Designing a minibinder against a polyketide cyclase

The target is a polyketide cyclase from an unclassified Marinomonas.

Target sequence: MMNIAISVEINTPIKDVWHDMATDFPNIANWYSPVVKSYELPHTPRLSGAPCSGRVCEFTQDEMGLKAAERITQYDEGNKRLEVEVDIINTHSIAMIRGNHASFQLSEISPARTLLIFRAKPELKLLGRVLSPLLQMTLCSQFMDMLNAFKQYSEGLKRAF

Starting binder sequence: GEEVLFEEDLGEGASVRVSKRRDENGKRTHTLEARSPDNRNVVGIEYEPDDDEDDDELDAMFLQMGREALAELQEEARRAAQ

In silico complex, binder last:
């Protein structure tokens, strides 16, 4: 079983980070360039209090290409925690994982600084287990790139006032 | 107890650490932790092997990951100095 944990400090108030990450959950294509298109997960019941049921991230322009369907399985605005179950669609391409269970947890460092803790439990295909060290470095790098892109996005937004 | 397989301190809070431990029930865990000074990021990987997974093979995998993480931190530091 693989567990990945990444934390990044974001120089943005926790309320604003929560909006950017969780409230605006489907907006990932606007800040993470490997996602070419993203939208609300269709045909899926929404948890009470959640802004949407989840998101779909498309990584290619081919509608039969690699996608991630990310269903929100826990949404706790009070505790600033979001959990998703990720299913990888069209995994026959180059992916060595079937899916992922992920969580995003925010903590306030100060009024203007937020700690984001991301955790992932990838579901590996048989081939992915055999190539595990290379896959782990690739997955960790991709998650780190995503979180750094989010950090830059959230820190760079101009808030209305 | 915890056994440190690899550790490198790059200064200014940047570091890489590879370790393993076995708990009171014999459960094994291999860990990689990497820290970056510029972003104050912490990356951690924990792996709990199945009972039949070879410990020497796991050590080699995590040492390789540690060396690659170290190389990436050193490359970032070199680029920042330019």
């Amino acid at each position: 079983m693989m567990n990945i944990a990444i934390s990044v400090e974001i120089n943005t108030p926790i309320k604003d980070v929560w909006h950017d990450m969780a409230t605006d959950f489907p907006n990932i294509a606007n800040w993470y360039s490997p996602v070419v298109k993203s939208y609300e997960l269709p045909h899926t019941p929404r948890l009470s209090g959640a802004p949407c049921s989840g998101r779909v991230c498309e990584f290619t322009q081919d509608e039969m290409g690699l996608k991630a369907a990310e269903r929100i399985t826990q949404y706790d605005e009070g505790n600033k925690r979001l959990e998703v179950e990720v299913d990888i669609i069209n995994t026959h391409s180059i992916a060595m994982i079937r899916g992922n269970h992920a969580s995003f947890q925010l903590s306030e460092i100060s009024p203007a600084r937020t700690l984001l803790i991301f955790r992932a439990k990838p579901e590996l295909k048989l081939l992915g287990r055999v190539l595990s060290p290379l896959l782990q470095m690739t997955l960790c790098s991709q998650f780190m790139d995503m979180l750094n892109a989010f950090k830059q996005y959230s820190e760079g937004l101009k808030r209305a006032f | 107890g915890e056994e440190v397989l690899f550790e490198e301190d790059l200064g200014e809070g940047a570091s890489v650490r590879v370790s393993k431990r076995r708990d009171e029930n014999g459960k094994r865990t291999h860990t990689l932790e990497a820290r970056s000074p510029d972003n104050r990021n912490v990356v951690g990987i924990e792996y709990e092997p199945d009972d039949d997974e070879d410990d020497d093979e796991l050590d080699a995998m995590f040492l390789q990951m540690g060396r690659e993480a170290l190389a990436e931190l050193q490359e970032e530091a070199r680029r920042a100095a330019q």

All structures and outcomes here are computed predictions, unconfirmed by experiment.

1. What happens when binder glutamate 48 changes to isoleucine and phenylalanine 62 to histidine? Computed binding stays about level, so the starting design remains the reference, the design to beat. Neither is placed reliably on the target.

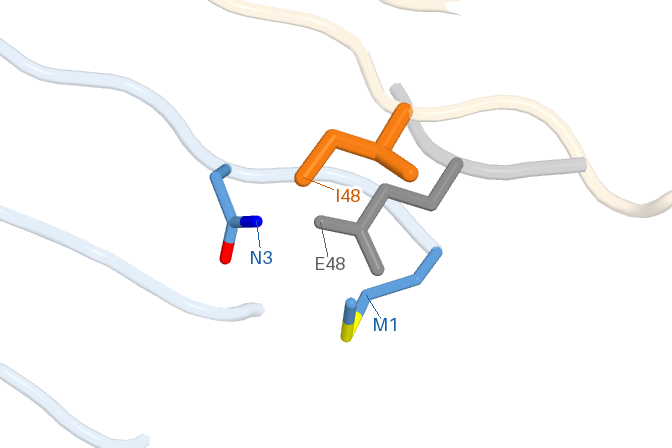
Glutamate 48 to isoleucine, with the old side chain gray, the new one orange, and target Met1 and Asn3 blue. Each close-up shows one of several predicted models, with close polar atoms joined by dashes; the description keeps to bonds found in a majority of the models.

2. How does the binder fare with isoleucine 45 to threonine and aspartate 52 to glutamate? This candidate scores below the reference. Its position on the target is uncertain, so contacts cannot say why.

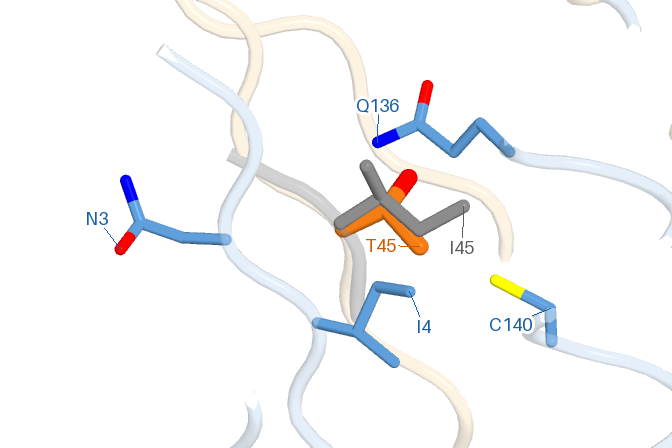
Isoleucine 45 to threonine, with target Ile4, Gln136 and Cys140.

3. What about binder asparagine 41 to aspartate, glutamate 53 to lysine and methionine 65 to tryptophan? Computed binding goes down. The substitutions span a strand, a loop and the helix, and no dependable interface emerges.

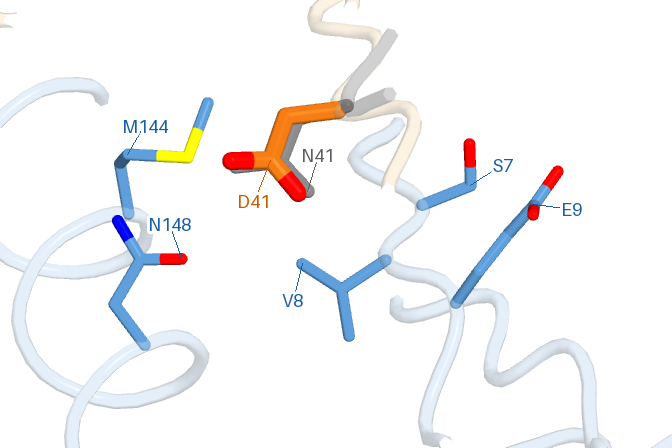
Asparagine 41 to aspartate, with target Val8, Met144 and Asn148.

4. What follows from binder arginine 40 to lysine, glutamate 46 to arginine and glutamate 53 to valine? A weaker binder is expected. The fourth strand and following loop lose negative charge, and the docking remains unresolved.

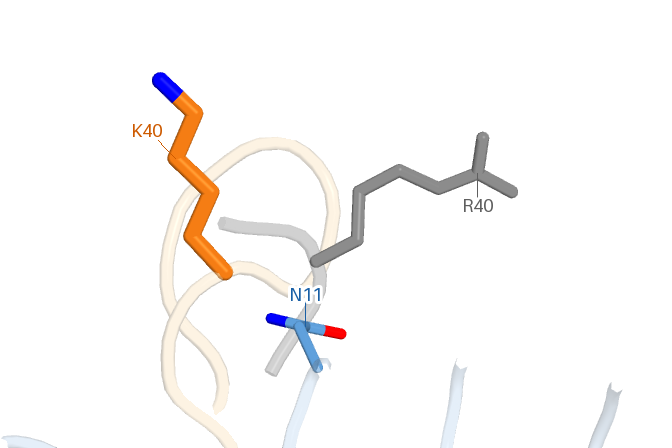
Arginine 40 to lysine, with target Asn11 and the old binder overlaid on the new pose.

5. Where do binder glutamate 46 to aspartate, phenylalanine 62 to alanine and methionine 65 to glutamate leave the design? It scores below the reference. The helix loses hydrophobic bulk, but no trustworthy pose links that to the result.

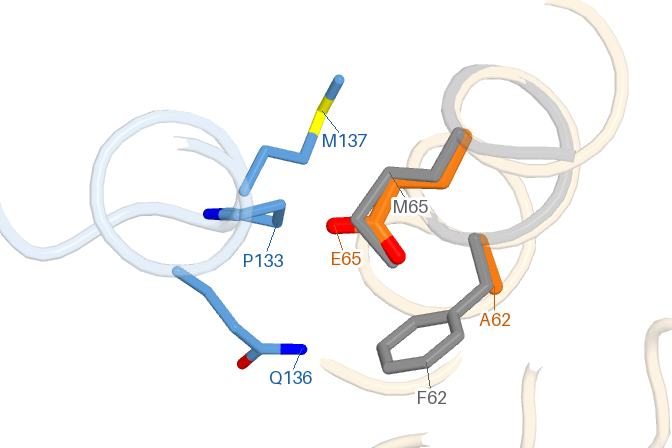
Methionine 65 to glutamate and phenylalanine 62 to alanine, overlaid on the new pose with target Pro133, Gln136 and Met137.

6. What if binder isoleucine 45 and phenylalanine 62 both change to tyrosine? Computed binding falls. Both side chains become larger and more polar, though their partners on the target cannot be assigned.

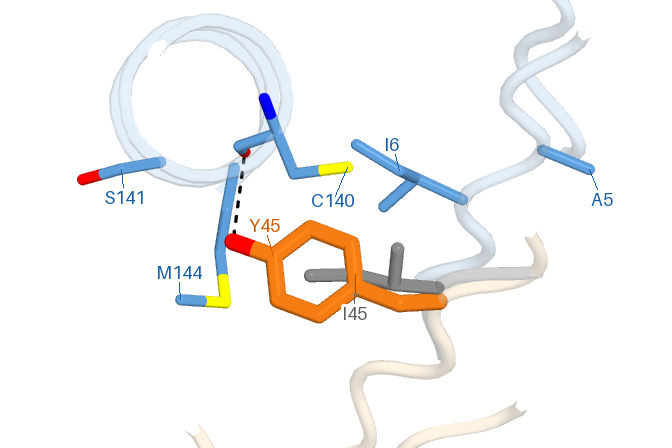
Isoleucine 45 to tyrosine, overlaid on the new pose with target Ile6, Cys140 and Met144.

7. How do binder glutamate 48 to tyrosine and methionine 65 to isoleucine perform? The candidate scores below the reference, again with a placement too doubtful to interpret.

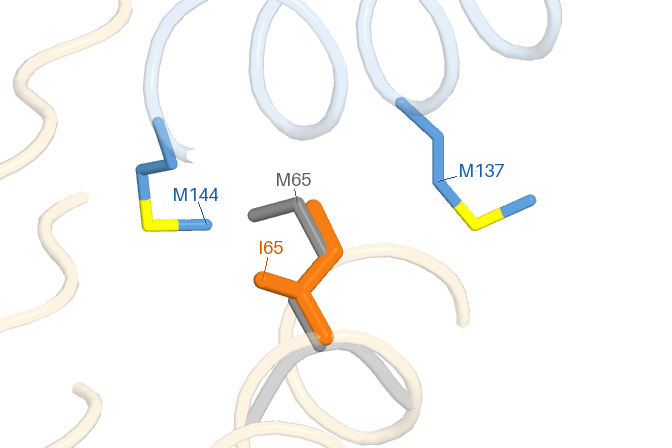
Methionine 65 to isoleucine, overlaid on the new pose with target Met137 and Met144.

8. What comes of binder glutamate 53 to glutamine and alanine 69 to valine? Computed binding is essentially unchanged, and the starting design is still the reference. Binder Gln53 only grazes target Ser132 and Gln136, while binder Val69 brushes target Met144.

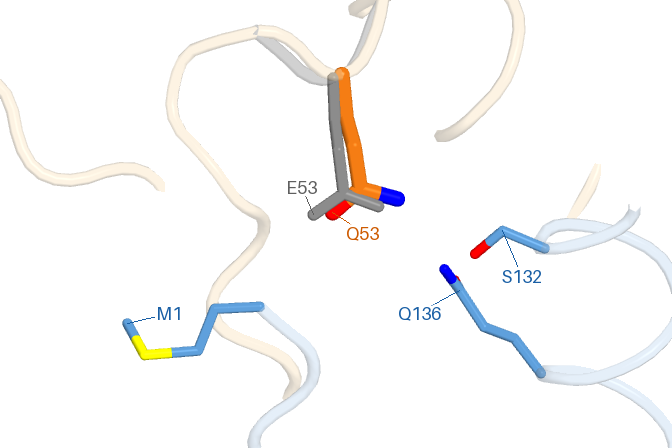
Glutamate 53 to glutamine, overlaid on the new pose with target Ser132 and Gln136.

9. What about binder asparagine 41 to glutamine, valine 42 to threonine and glycine 44 to glutamate? Computed binding goes up greatly, making this the reference. Where the pose was uncertain, binder Thr42 and Glu44 now pair backbone to backbone with target Ser7 and Ala5, and binder Gln41 hydrogen-bonds to target Asn148. Replacing flexible glycine may steady this strand pairing, but no substitution is tested alone.

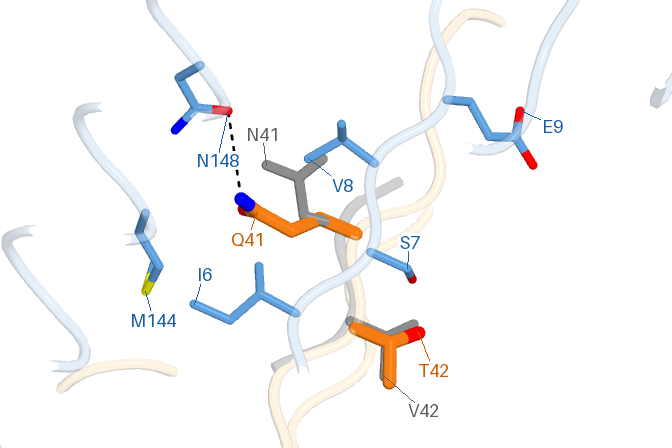
Asparagine 41 to glutamine and valine 42 to threonine, with target Ser7, Val8 and Asn148.

10. How does the binder fare with methionine 65 to phenylalanine and glutamate 72 to glutamine? It scores above the reference and replaces it. Neither helix position had a stable contact; now Phe65 rests against target Cys140 and Met144, while binder Gln72 still lacks one. The ring plausibly suits these hydrophobic, sulfur-containing side chains, though both substitutions may contribute.

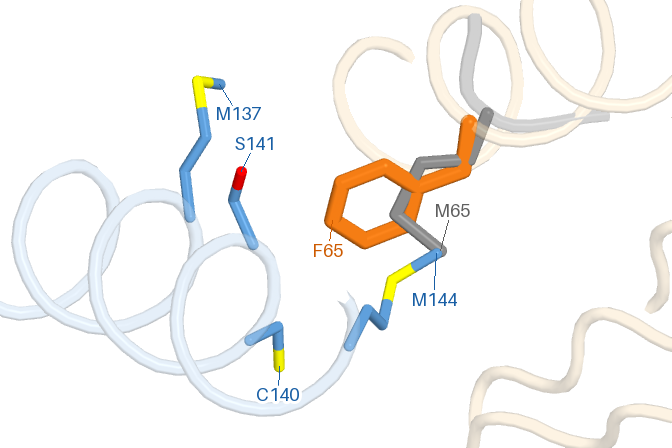
Methionine 65 to phenylalanine, with target Cys140 and Met144.

11. What follows from binder leucine 32 to glutamine and phenylalanine 65 to arginine? The candidate is expected to be a weaker binder. Binder residue 32 skims target Met144 either way. Binder Arg65 hydrogen-bonds to target Ser141 and keeps Met144 but loses Cys140, suggesting that a charged group fits this patch poorly.

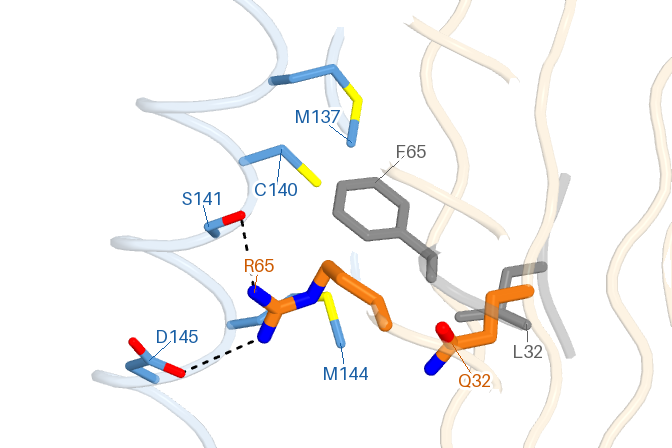
Phenylalanine 65 to arginine and leucine 32 to glutamine, with target Cys140, Ser141 and Met144.

12. What if binder glutamate 48 changes to aspartate, leucine 73 to phenylalanine and glutamate 76 to methionine? Computed binding rises, and all three carry forward. Binder Met76 lies against target Asn148, where glutamate had no lasting contact; binder Asp48 stays marginal and Phe73 unengaged. Binder Ile45 and Tyr47 also gain packing with target Met137. Broader nonpolar contact may outweigh losses elsewhere, though the credit cannot be divided.

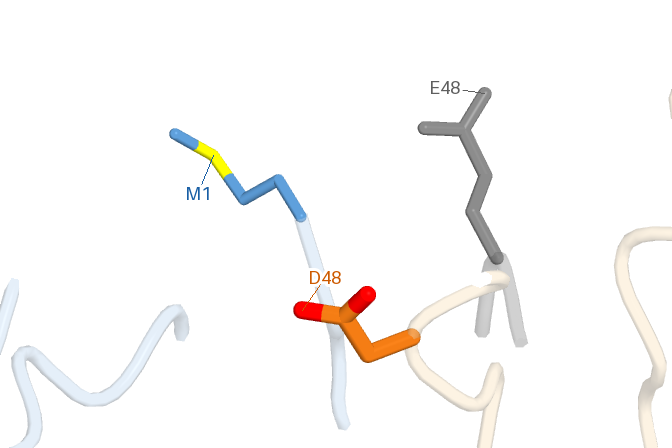
Glutamate 48 to aspartate, with target Met1.

13. How do binder aspartate 51 to alanine, phenylalanine 62 to methionine and glutamine 72 to asparagine perform? They score far below the reference. Binder Ala51 gives up a hydrogen bond to target Ser132 and packing with Pro133. Binder Gln72 by now hydrogen-bonds to target Asp145 and Asn148, which the shorter asparagine apparently cannot reach. Binder Met62 retains target Met137, so the lost polar contacts seem the likelier cause.

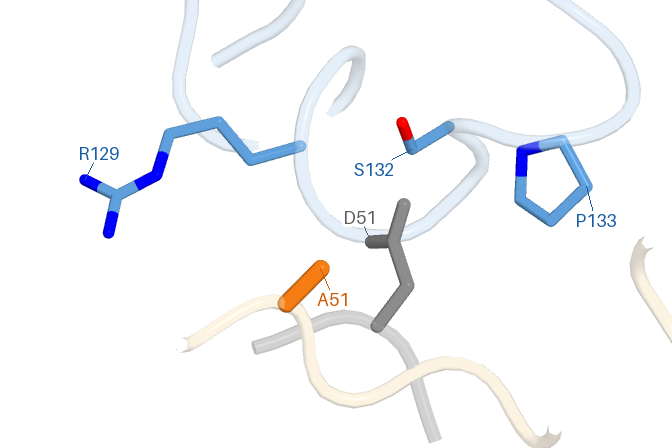
Aspartate 51 to alanine, with target Ser132 and Pro133.

14. What comes of binder glutamate 46 to lysine and phenylalanine 65 to glutamine? Computed binding drops. Binder Lys46 keeps only the backbone pairing with target Asn3. Binder Phe65 covers target Met137, Cys140, Ser141 and Met144 in the reference, whereas glutamine meets just Met137, probably leaving that surface underfilled.

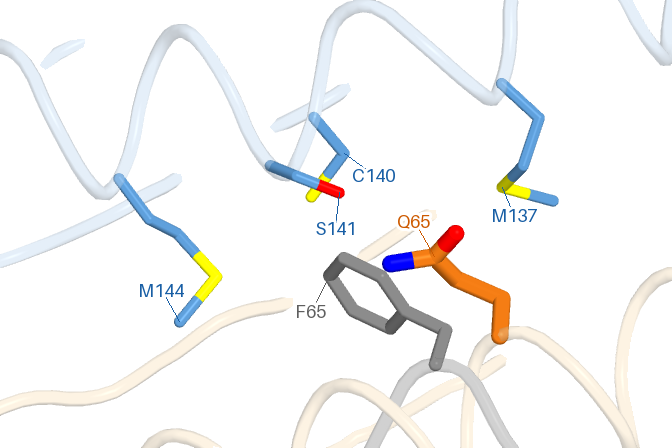
Phenylalanine 65 to glutamine, with target Met137, Cys140, Ser141 and Met144.

15. Where do binder leucine 32 to phenylalanine and proline 37 to glutamate leave the design? It is expected to be a stronger binder and becomes the reference. Neither new residue holds a target contact, and proline only brushed target Arg113, so direct contacts do not explain the gain. Among other shifts, binder Ile45 gains target Met2 and binder Asp48 engages target Met1, hinting at an indirect effect.

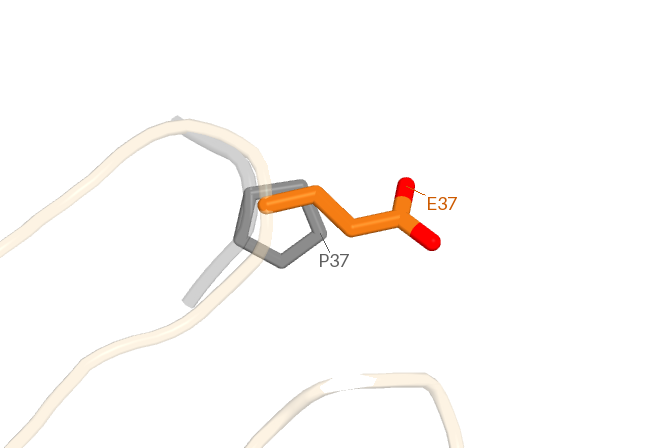
Proline 37 to glutamate, with no target residue near enough to draw.

16. What happens with binder methionine 61 to leucine, phenylalanine 62 to valine and glutamine 72 to aspartate? Computed binding goes down. Binder Leu61 and Val62 preserve their positions' packing, with leucine adding target Leu134. Binder Asp72, however, loses the hydrogen bonds to target Asp145 and Asn148 and puts negative charge beside Asp145, a likely repulsion.

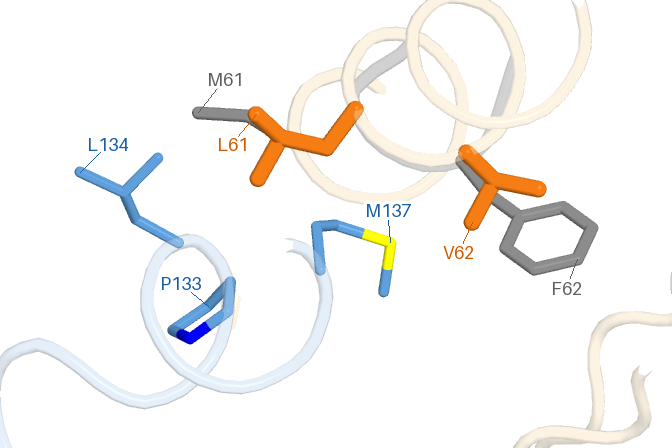
Methionine 61 to leucine and phenylalanine 62 to valine, with target Pro133, Leu134 and Met137.

17. What about binder glutamate 44 to phenylalanine, glutamate 46 to lysine and aspartate 48 to glutamate? A much weaker binder is expected. Backbone pairing with target Ala5 and Asn3 survives, but binder positions 48 and 50 both lose salt bridges to target Lys125. The acidic loop may need precise geometry, although the strand substitutions could also be responsible.

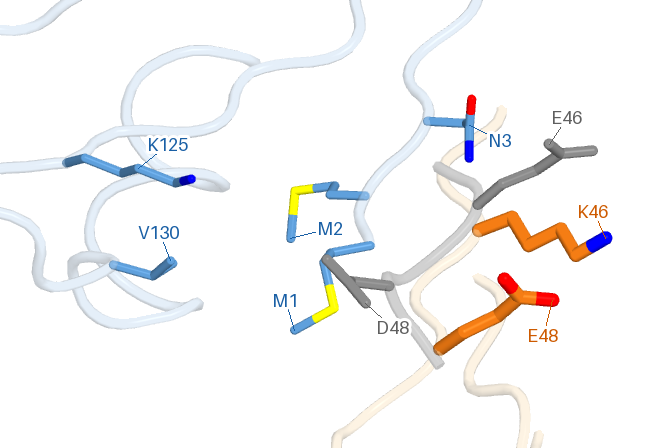
Glutamate 46 to lysine and aspartate 48 to glutamate, with target Met1, Asn3 and Lys125.

18. How does the binder fare with glutamate 46 to valine, tyrosine 47 to histidine and glutamate 53 to alanine? It scores about even with the reference, which stays. Binder Val46 keeps the pairing with target Asn3, binder His47 trades packing on target Met137 for a hydrogen bond to Gln136, and binder Ala53 largely releases target Pro133. Gains and losses may cancel.

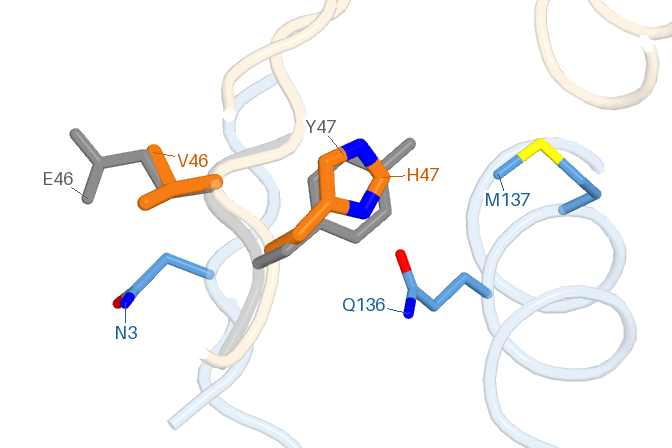
Glutamate 46 to valine and tyrosine 47 to histidine, with target Asn3, Gln136 and Met137.

The best design is candidate 15, which includes the substitutions of candidates 9, 10 and 12. It scores far above the start and has a confidently predicted interface.

Final binder sequence: GEEVLFEEDLGEGASVRVSKRRDENGKRTHTFEARSEDNRQTVEIEYDPDDDEDDDELDAMFLQFGREALAQFQEMARRAAQ

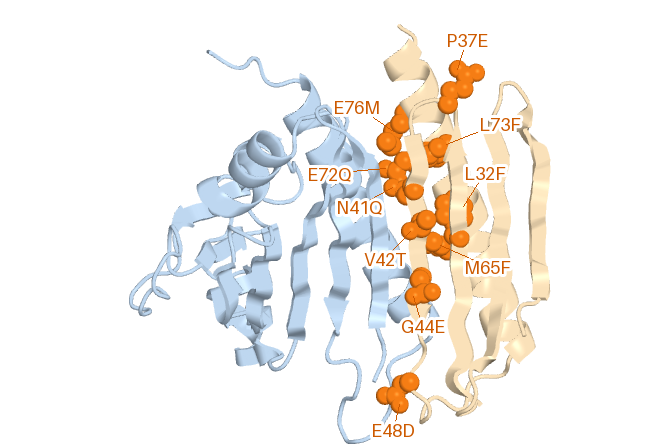
The final complex, with the target pale blue, the binder pale orange and side chains that differ from the start as orange spheres.

The predictions favor a binder whose strand at 40 to 46 pairs with target Asn3, Ala5, Ser7 and Glu9, with binder Gln41, Thr42 and Glu44 supported as a set. They also favor hydrophobic side chains at binder 45, 58, 61, 62 and 65 against the target helix from Pro133 to Met144, notably an aromatic ring at 65. Around this core, the preferred design uses binder Gln72 to hydrogen-bond with target Asp145 and Asn148, and binder Met76 to cover target Asn148 and Lys151. Binder Asp48 and Asp50 meet target Lys125, and binder Asp51 supplies a nearby hydrogen bond.

Because substitutions come in groups, what to avoid is inferred: charged or polar residues at binder 65, shorter or acidic ones at 72, positive charge at 46, and changes that strip the acidic loop of its polar contacts.